Proteasome assembly chaperone 3 poses the problem of covering a largely nonpolar patch of β-strands, bordered by loops and scattered with polar and acidic groups. A binder, here a nanobody, has to match its shape and displace water without leaving those groups buried and unpaired.

Target sequence: MSTASSSIPAGFPVAVKSVAVDIDGLATDIIINTYLDAIVLIASQLGTMGTIIQAKQDATFEGKTTFSTSVLVGKRDEPLLTVAARQLVEHANSKGITKPLLCCLAFKEHTLETVKQLLAVVKEQQLL

Starting nanobody: QVKLEESGGGLVQAGGSLRLSCAASGRTFSIFFMGWFRQTPGKERELVAAIFLLIGRTHYADSVKGRFTISRDNAKSTVYLQMNSLKPEDTAVYYCAALSVPGAELYWGPGTQVTVSS

Computed backbone of the complex, before any changes:
Amino acid sequence: MSTASSSIPAGFPVAVKSVAVDIDGLATDIIINTYLDAIVLIASQLGTMGTIIQAKQDATFEGKTTFSTSVLVGKRDEPLLTVAARQLVEHANSKGITKPLLCCLAFKEHTLETVKQLLAVVKEQQLL
Amino acid sequence: QVKLEESGGGLVQAGGSLRLSCAASGRTFSIFFMGWFRQTPGKERELVAAIFLLIGRTHYADSVKGRFTISRDNAKSTVYLQMNSLKPEDTAVYYCAALSVPGAELYWGPGTQVTVSS
Repeated sequence: MSTASSSIPAGFPVAVKSVAVDIDGLATDIIINTYLDAIVLIASQLGTMGTIIQAKQDATFEGKTTFSTSVLVGKRDEPLLTVAARQLVEHANSKGITKPLLCCLAFKEHTLETVKQLLAVVKEQQLL
Repeated sequence: QVKLEESGGGLVQAGGSLRLSCAASGRTFSIFFMGWFRQTPGKERELVAAIFLLIGRTHYADSVKGRFTISRDNAKSTVYLQMNSLKPEDTAVYYCAALSVPGAELYWGPGTQVTVSS
């Protein structure tokens, strides 16, 4: 039986979800760790090393919600990974989630189709 | 805040083994990721091995798969890099890095030199 969040350290996840799917015909593990102050999303294909991108909601200005991204670990010249992270946090926000999202994304090829399939899985499996 | 200190580097013959340790101190319960990077002069740091704490998921660069193993001490915020079958091209400064959930801050250790002689 789980206890209230006051007994859980900030660095301990309060929920974990995982799925294994094919994206672009390659086995892909998607793991979502929800923490008190952040969500870590890992999407990786067969031992690839990836990029960690923080995506977060900016402070609301004039009734508009905007989102920003920053690369924490990995290549900074992967714009499609940045697009994926932005779309993931926008989706999470549409579900009422305001926590920053830490996206650990590692695919063999980073194409628009890869991004679309990742987003589709997250939505269809209700991971966020 | 988090402080990282590496140890275990040194000189070793090709084919030999070394075990690197990275001890984290400070707000260590907030760390969700720890990894080892290496750097040679004139090149950018490359991620060698990583572990997502709590779930234990590990990742390796292709150049080290089957030879290097990242692991953790379940009782402490310490990770290890066991390096077997070392090659001269593994020569580098090895850095430990960690990411924590409050603020998503990336922390680095000062680095430890690994030199593999042929």

Structures and binding effects alike are computed, not measured, and may be mistaken. Numbering is sequential along each chain and follows no antibody scheme.

At the start, the binder's CDR1 lays F32 against target V40 and L102, and CDR2 lays F52 against target I42 and C104. CDR3 reaches target Y35, L72 and V73, among others. Each design is made from the incumbent, the best so far, and compared with it.

## Design 1: F52N and L106Y

If F52N and L106Y are introduced, binding is predicted to weaken. Binder F52 covers target I42 and C104, and L106 in CDR3 meets target V73. The variant has no reliable placement; losing the ring at 52 may be responsible, but neither swap is isolated.

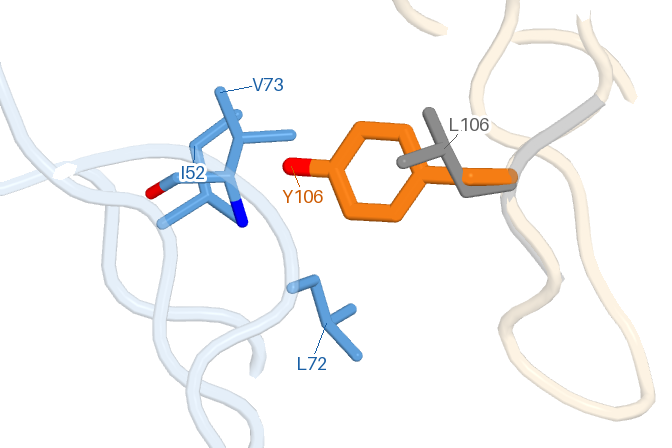
L106Y, laid onto the earlier pose, with the old side chain gray, the new one orange, and target I52, L72 and V73 blue. Only one of the repeated predictions is pictured each time, with dashes for its possible hydrogen bonds; the text goes by what most predictions agree on, which may be fewer bonds.

## Design 2: L106R

The L106R variant, set against the incumbent, is an equivalent binder in prediction. Arginine trades leucine's contact with target V73 for a hydrogen bond to the target's L72 backbone, but approaches the positive charge of target R76. These effects may cancel, and leucine stays.

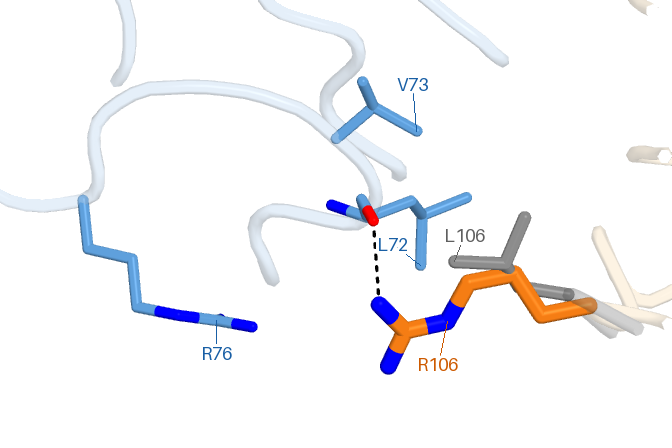
L106R beside target L72, V73 and R76.

## Design 3: F32S and F33I

The F32S and F33I variant's predicted grip is looser than before. CDR1 gives up the rings resting on target V40, L102 and I52, and no dependable arrangement emerges. Smaller side chains plausibly leave this nonpolar surface poorly covered.

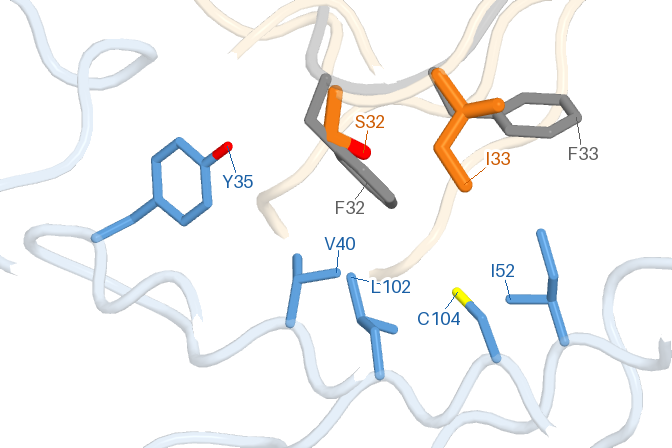
F32S and F33I, laid onto the earlier pose, near target V40, I52 and L102.

## Design 4: F32V and F52T

Computed for F32V with F52T: weaker binding. Both swaps shrink rings that together span target V40, I42, L102 and C104. Lost bulk is a likely cause, though the new contacts are uncertain.

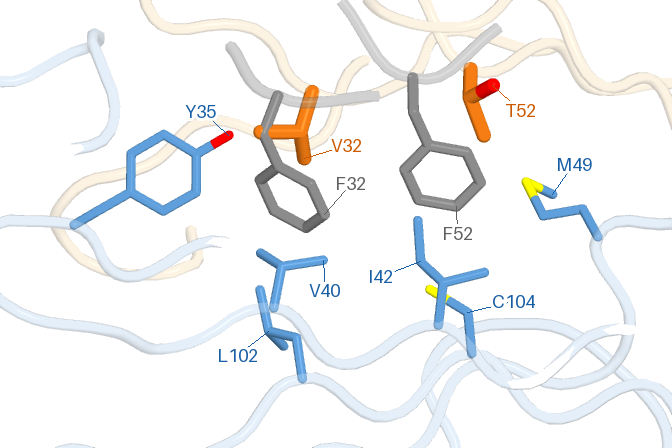
F32V and F52T with target V40, I42, L102 and C104.

## Design 5: F29D

The F29D variant is expected to bind better. In CDR1, phenylalanine leans on target P9, whereas aspartate only grazes P9 and G11; elsewhere, the backbone of binder G103 gains a hydrogen bond to target D37. A polar residue may suit this loop position better. F29D is carried forward.

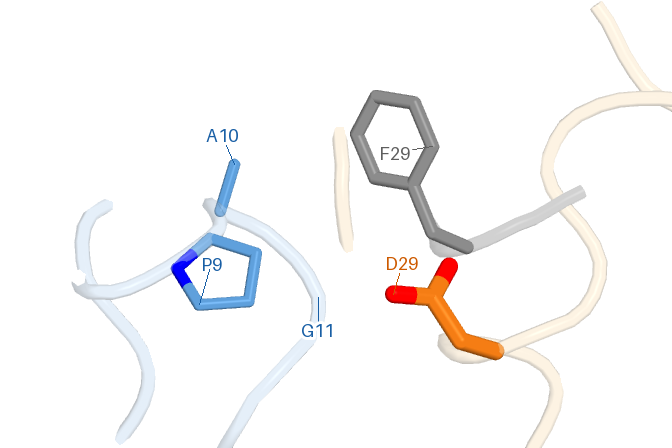
F29D beside target P9, A10 and G11.

## Design 6: P102T and A104L

If P102T and A104L enter CDR3, predicted binding stays about the same. Threonine loosens proline's contact with target A10, while leucine extends alanine's reach from target L102 to Q54 and P100. Binder H59 gains a hydrogen bond to the target's G47 backbone, but binder G103 loses its own. The exchange appears even, and neither swap is kept.

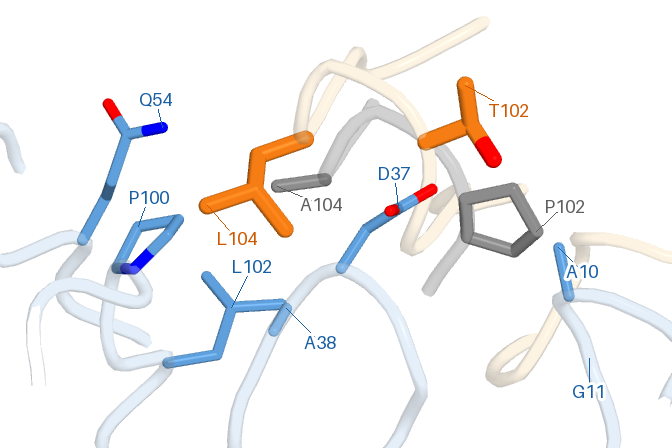
P102T and A104L with target A10, Q54, P100 and L102.

## Design 7: V101I and A104L

The V101I and A104L variant is a weaker predicted binder than the incumbent. The original residues touch target Y35 and L102, respectively, and their replacements cannot be placed with confidence. Enlarging both together may crowd CDR3.

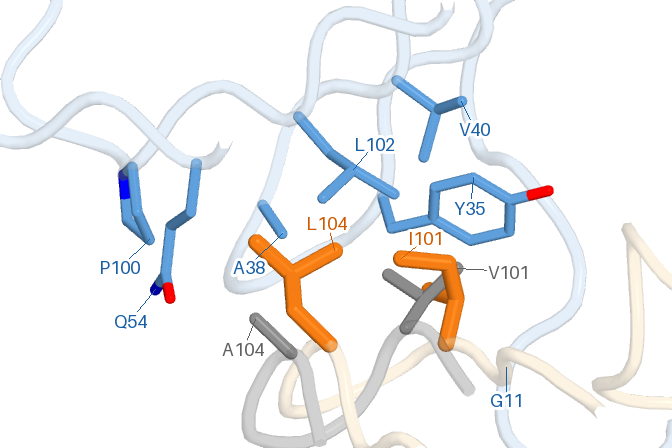
V101I and A104L near target Y35, A38 and L102.

## Design 8: F32P and A104V

With F32P and A104V, the modelled grip is far looser. No trustworthy complex results. Proline removes the ring from target V40 and L102 and could distort CDR1, while valine adds branching beside target L102; either may contribute.

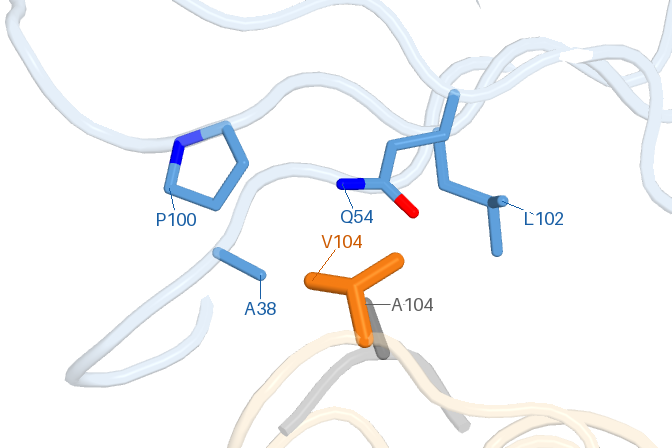
A104V with target A38, Q54, P100 and L102.

## Design 9: F33W and V101I

Computed for F33W with V101I: tighter binding. Tryptophan keeps phenylalanine's partners, target I52 and V73, and isoleucine keeps valine's, target Y35. Larger nonpolar groups may fill these spaces better, despite losses that include binder F37's contact with target V73 and binder G103's hydrogen bond. Both swaps are kept, with their separate contributions unknown.

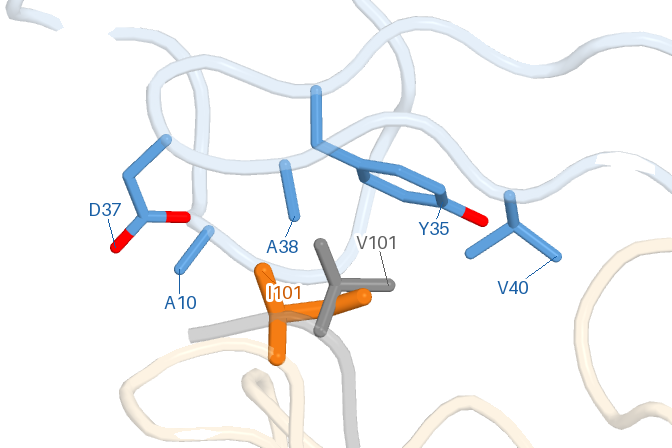
V101I among target Y35, A38 and V40.

## Design 10: I101H and A104Y

The I101H and A104Y variant is expected to bind far worse. A polar ring replaces the isoleucine on target Y35, and a bulky one replaces the alanine on target L102. Poor fit is plausible, but the bound geometry is unresolved.

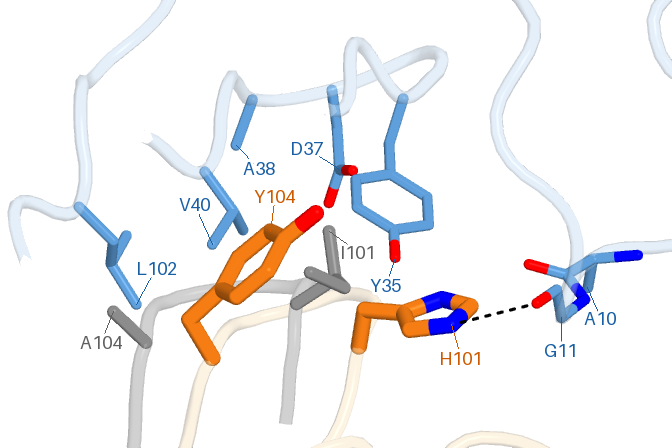
I101H and A104Y near target Y35, D37 and L102.

## Design 11: G103L

If G103L is introduced into CDR3, binding is predicted to improve. Glycine only brushes target Q54, and leucine finds no lasting partner, so the contacts do not explain the gain. Replacing glycine might restrain the loop. G103L joins the incumbent.

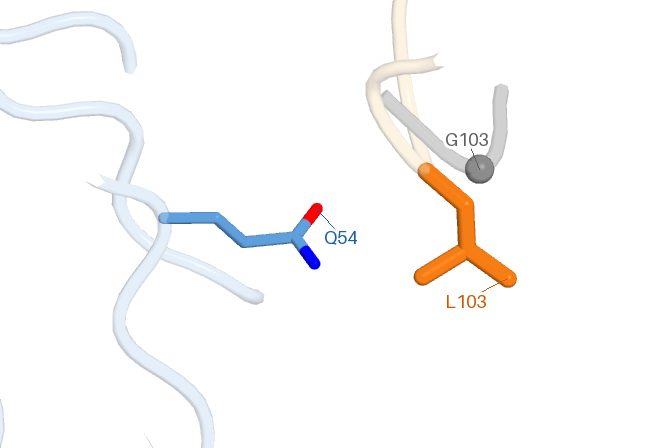
G103L with target Q54.

## Design 12: F32L and I55L

The F32L and I55L variant is a far weaker binder in prediction, with no settled placement. Binder I55 in CDR2 only skims target I31, N33 and I42, whereas F32 presses on target V40 and L102. That points to the lost ring, without excluding I55L.

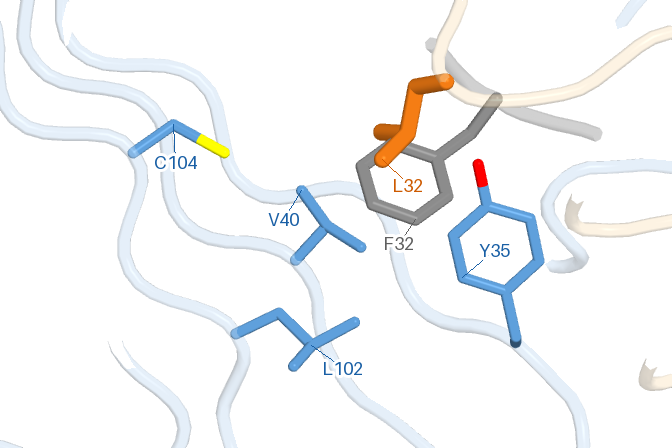
F32L against target Y35, V40, L102 and C104.

## Design 13: F32V and F52W

With F32V and F52W, the predicted grip is tighter than before. Valine scarcely reaches target Y35 and L102, but tryptophan retains target I42 and C104 and spreads onto V40, I52 and L102. It appears to take over the surface that binder F32 vacates, which could explain why F32V fares differently beside the small threonine of design 4. Both swaps are carried forward.

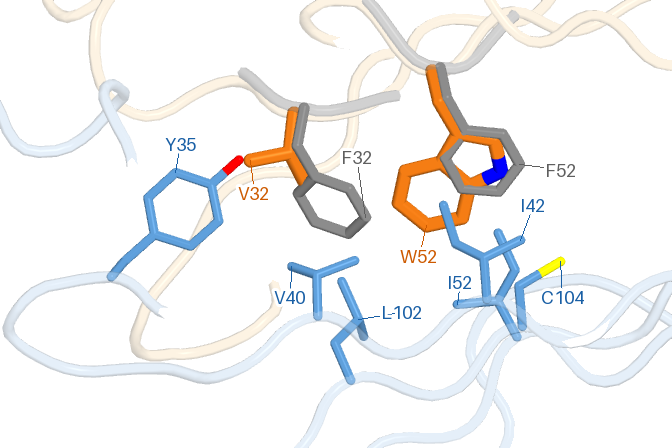
F32V and F52W with target V40, I42, I52, L102 and C104.

## Design 14: W33F and L103R

Computed for W33F with L103R: weaker binding. The smaller ring holds target I52 but loses V73, and the backbone of binder A104 loses a hydrogen bond to target Q54. Arginine, like leucine, hardly meets Q54. Reduced coverage by the ring is a reasonable explanation, although the added charge may also matter.

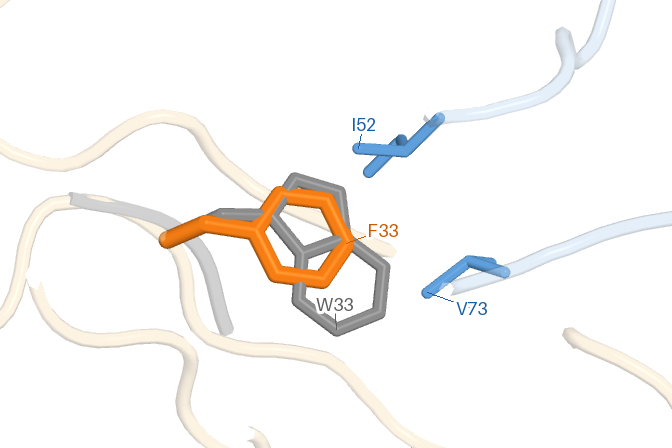
W33F beside target I52 and V73.

## Design 15: A104R

The A104R variant is expected to bind far worse. Alanine bonds to target Q54 through its backbone; arginine also hydrogen-bonds to Q54 and lies along target P100 and L102. However, binder W52 loses target L102, and binder L99 loses target I52 and L72. The long side chain seems to gain local contacts by disturbing the nonpolar core.

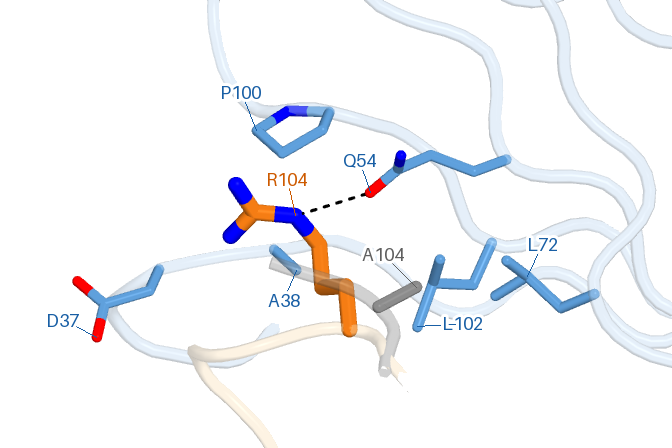
A104R among target Q54, L72, P100 and L102.

## Design 16: L103T

If L103T is introduced, predicted binding stays about the same. Both residues only graze target Q54. Binder I55 gains contact with target N33, while binder A104 loses its bond to target Q54. The tie fits the idea that replacing glycine matters more than leucine's bulk. Leucine stays.

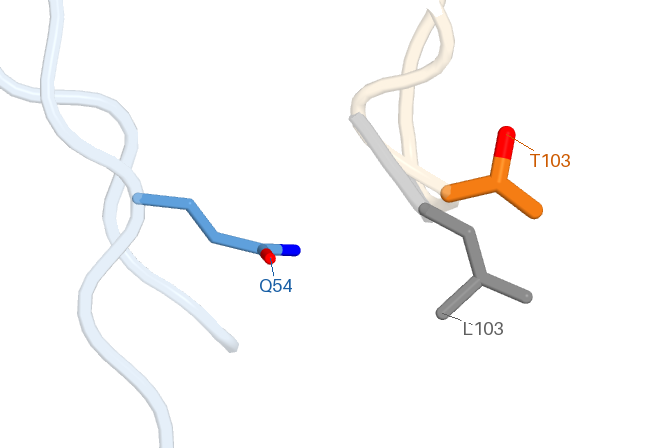
L103T near target Q54.

## The resulting interface

The best overall is design 13, which carries F29D, F32V, F33W, F52W, V101I and G103L. It is predicted to bind far better than the start, with a confidently modelled interface.

Final sequence: QVKLEESGGGLVQAGGSLRLSCAASGRTDSIVWMGWFRQTPGKERELVAAIWLLIGRTHYADSVKGRFTISRDNAKSTVYLQMNSLKPEDTAVYYCAALSIPLAELYWGPGTQVTVSS

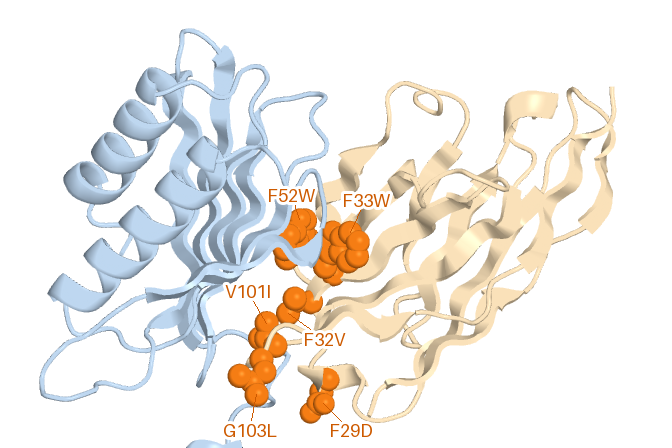
The whole final complex, with the target pale blue, the binder pale orange and side chains that differ from the start as orange spheres.

The predictions favor broad aromatic cover of the strands: binder W52 over target V40, I42, I52, L102 and C104, and binder W33 over target I52 and V73. Aliphatic side chains complete it, with binder L99 on target I52 and L72, I101 on target Y35 and A38, and L106 on target V73. Binder R57 forms a salt bridge with target D29, and framework H59 and K65 bond to the target's backbone, though no swap tests these.

Around that core, the predictions favor aspartate over phenylalanine at binder position 29, where the backbone bonds to that of target G11, and leucine or threonine over glycine at 103. Alanine is the safest choice at binder 104: leucine is tolerated in one pairing, but arginine alone is very costly. The changes to avoid are shrinking the binder's rings at 32, 33 or 52 without another residue covering the vacated surface, and adding peripheral contacts at the expense of the nonpolar core.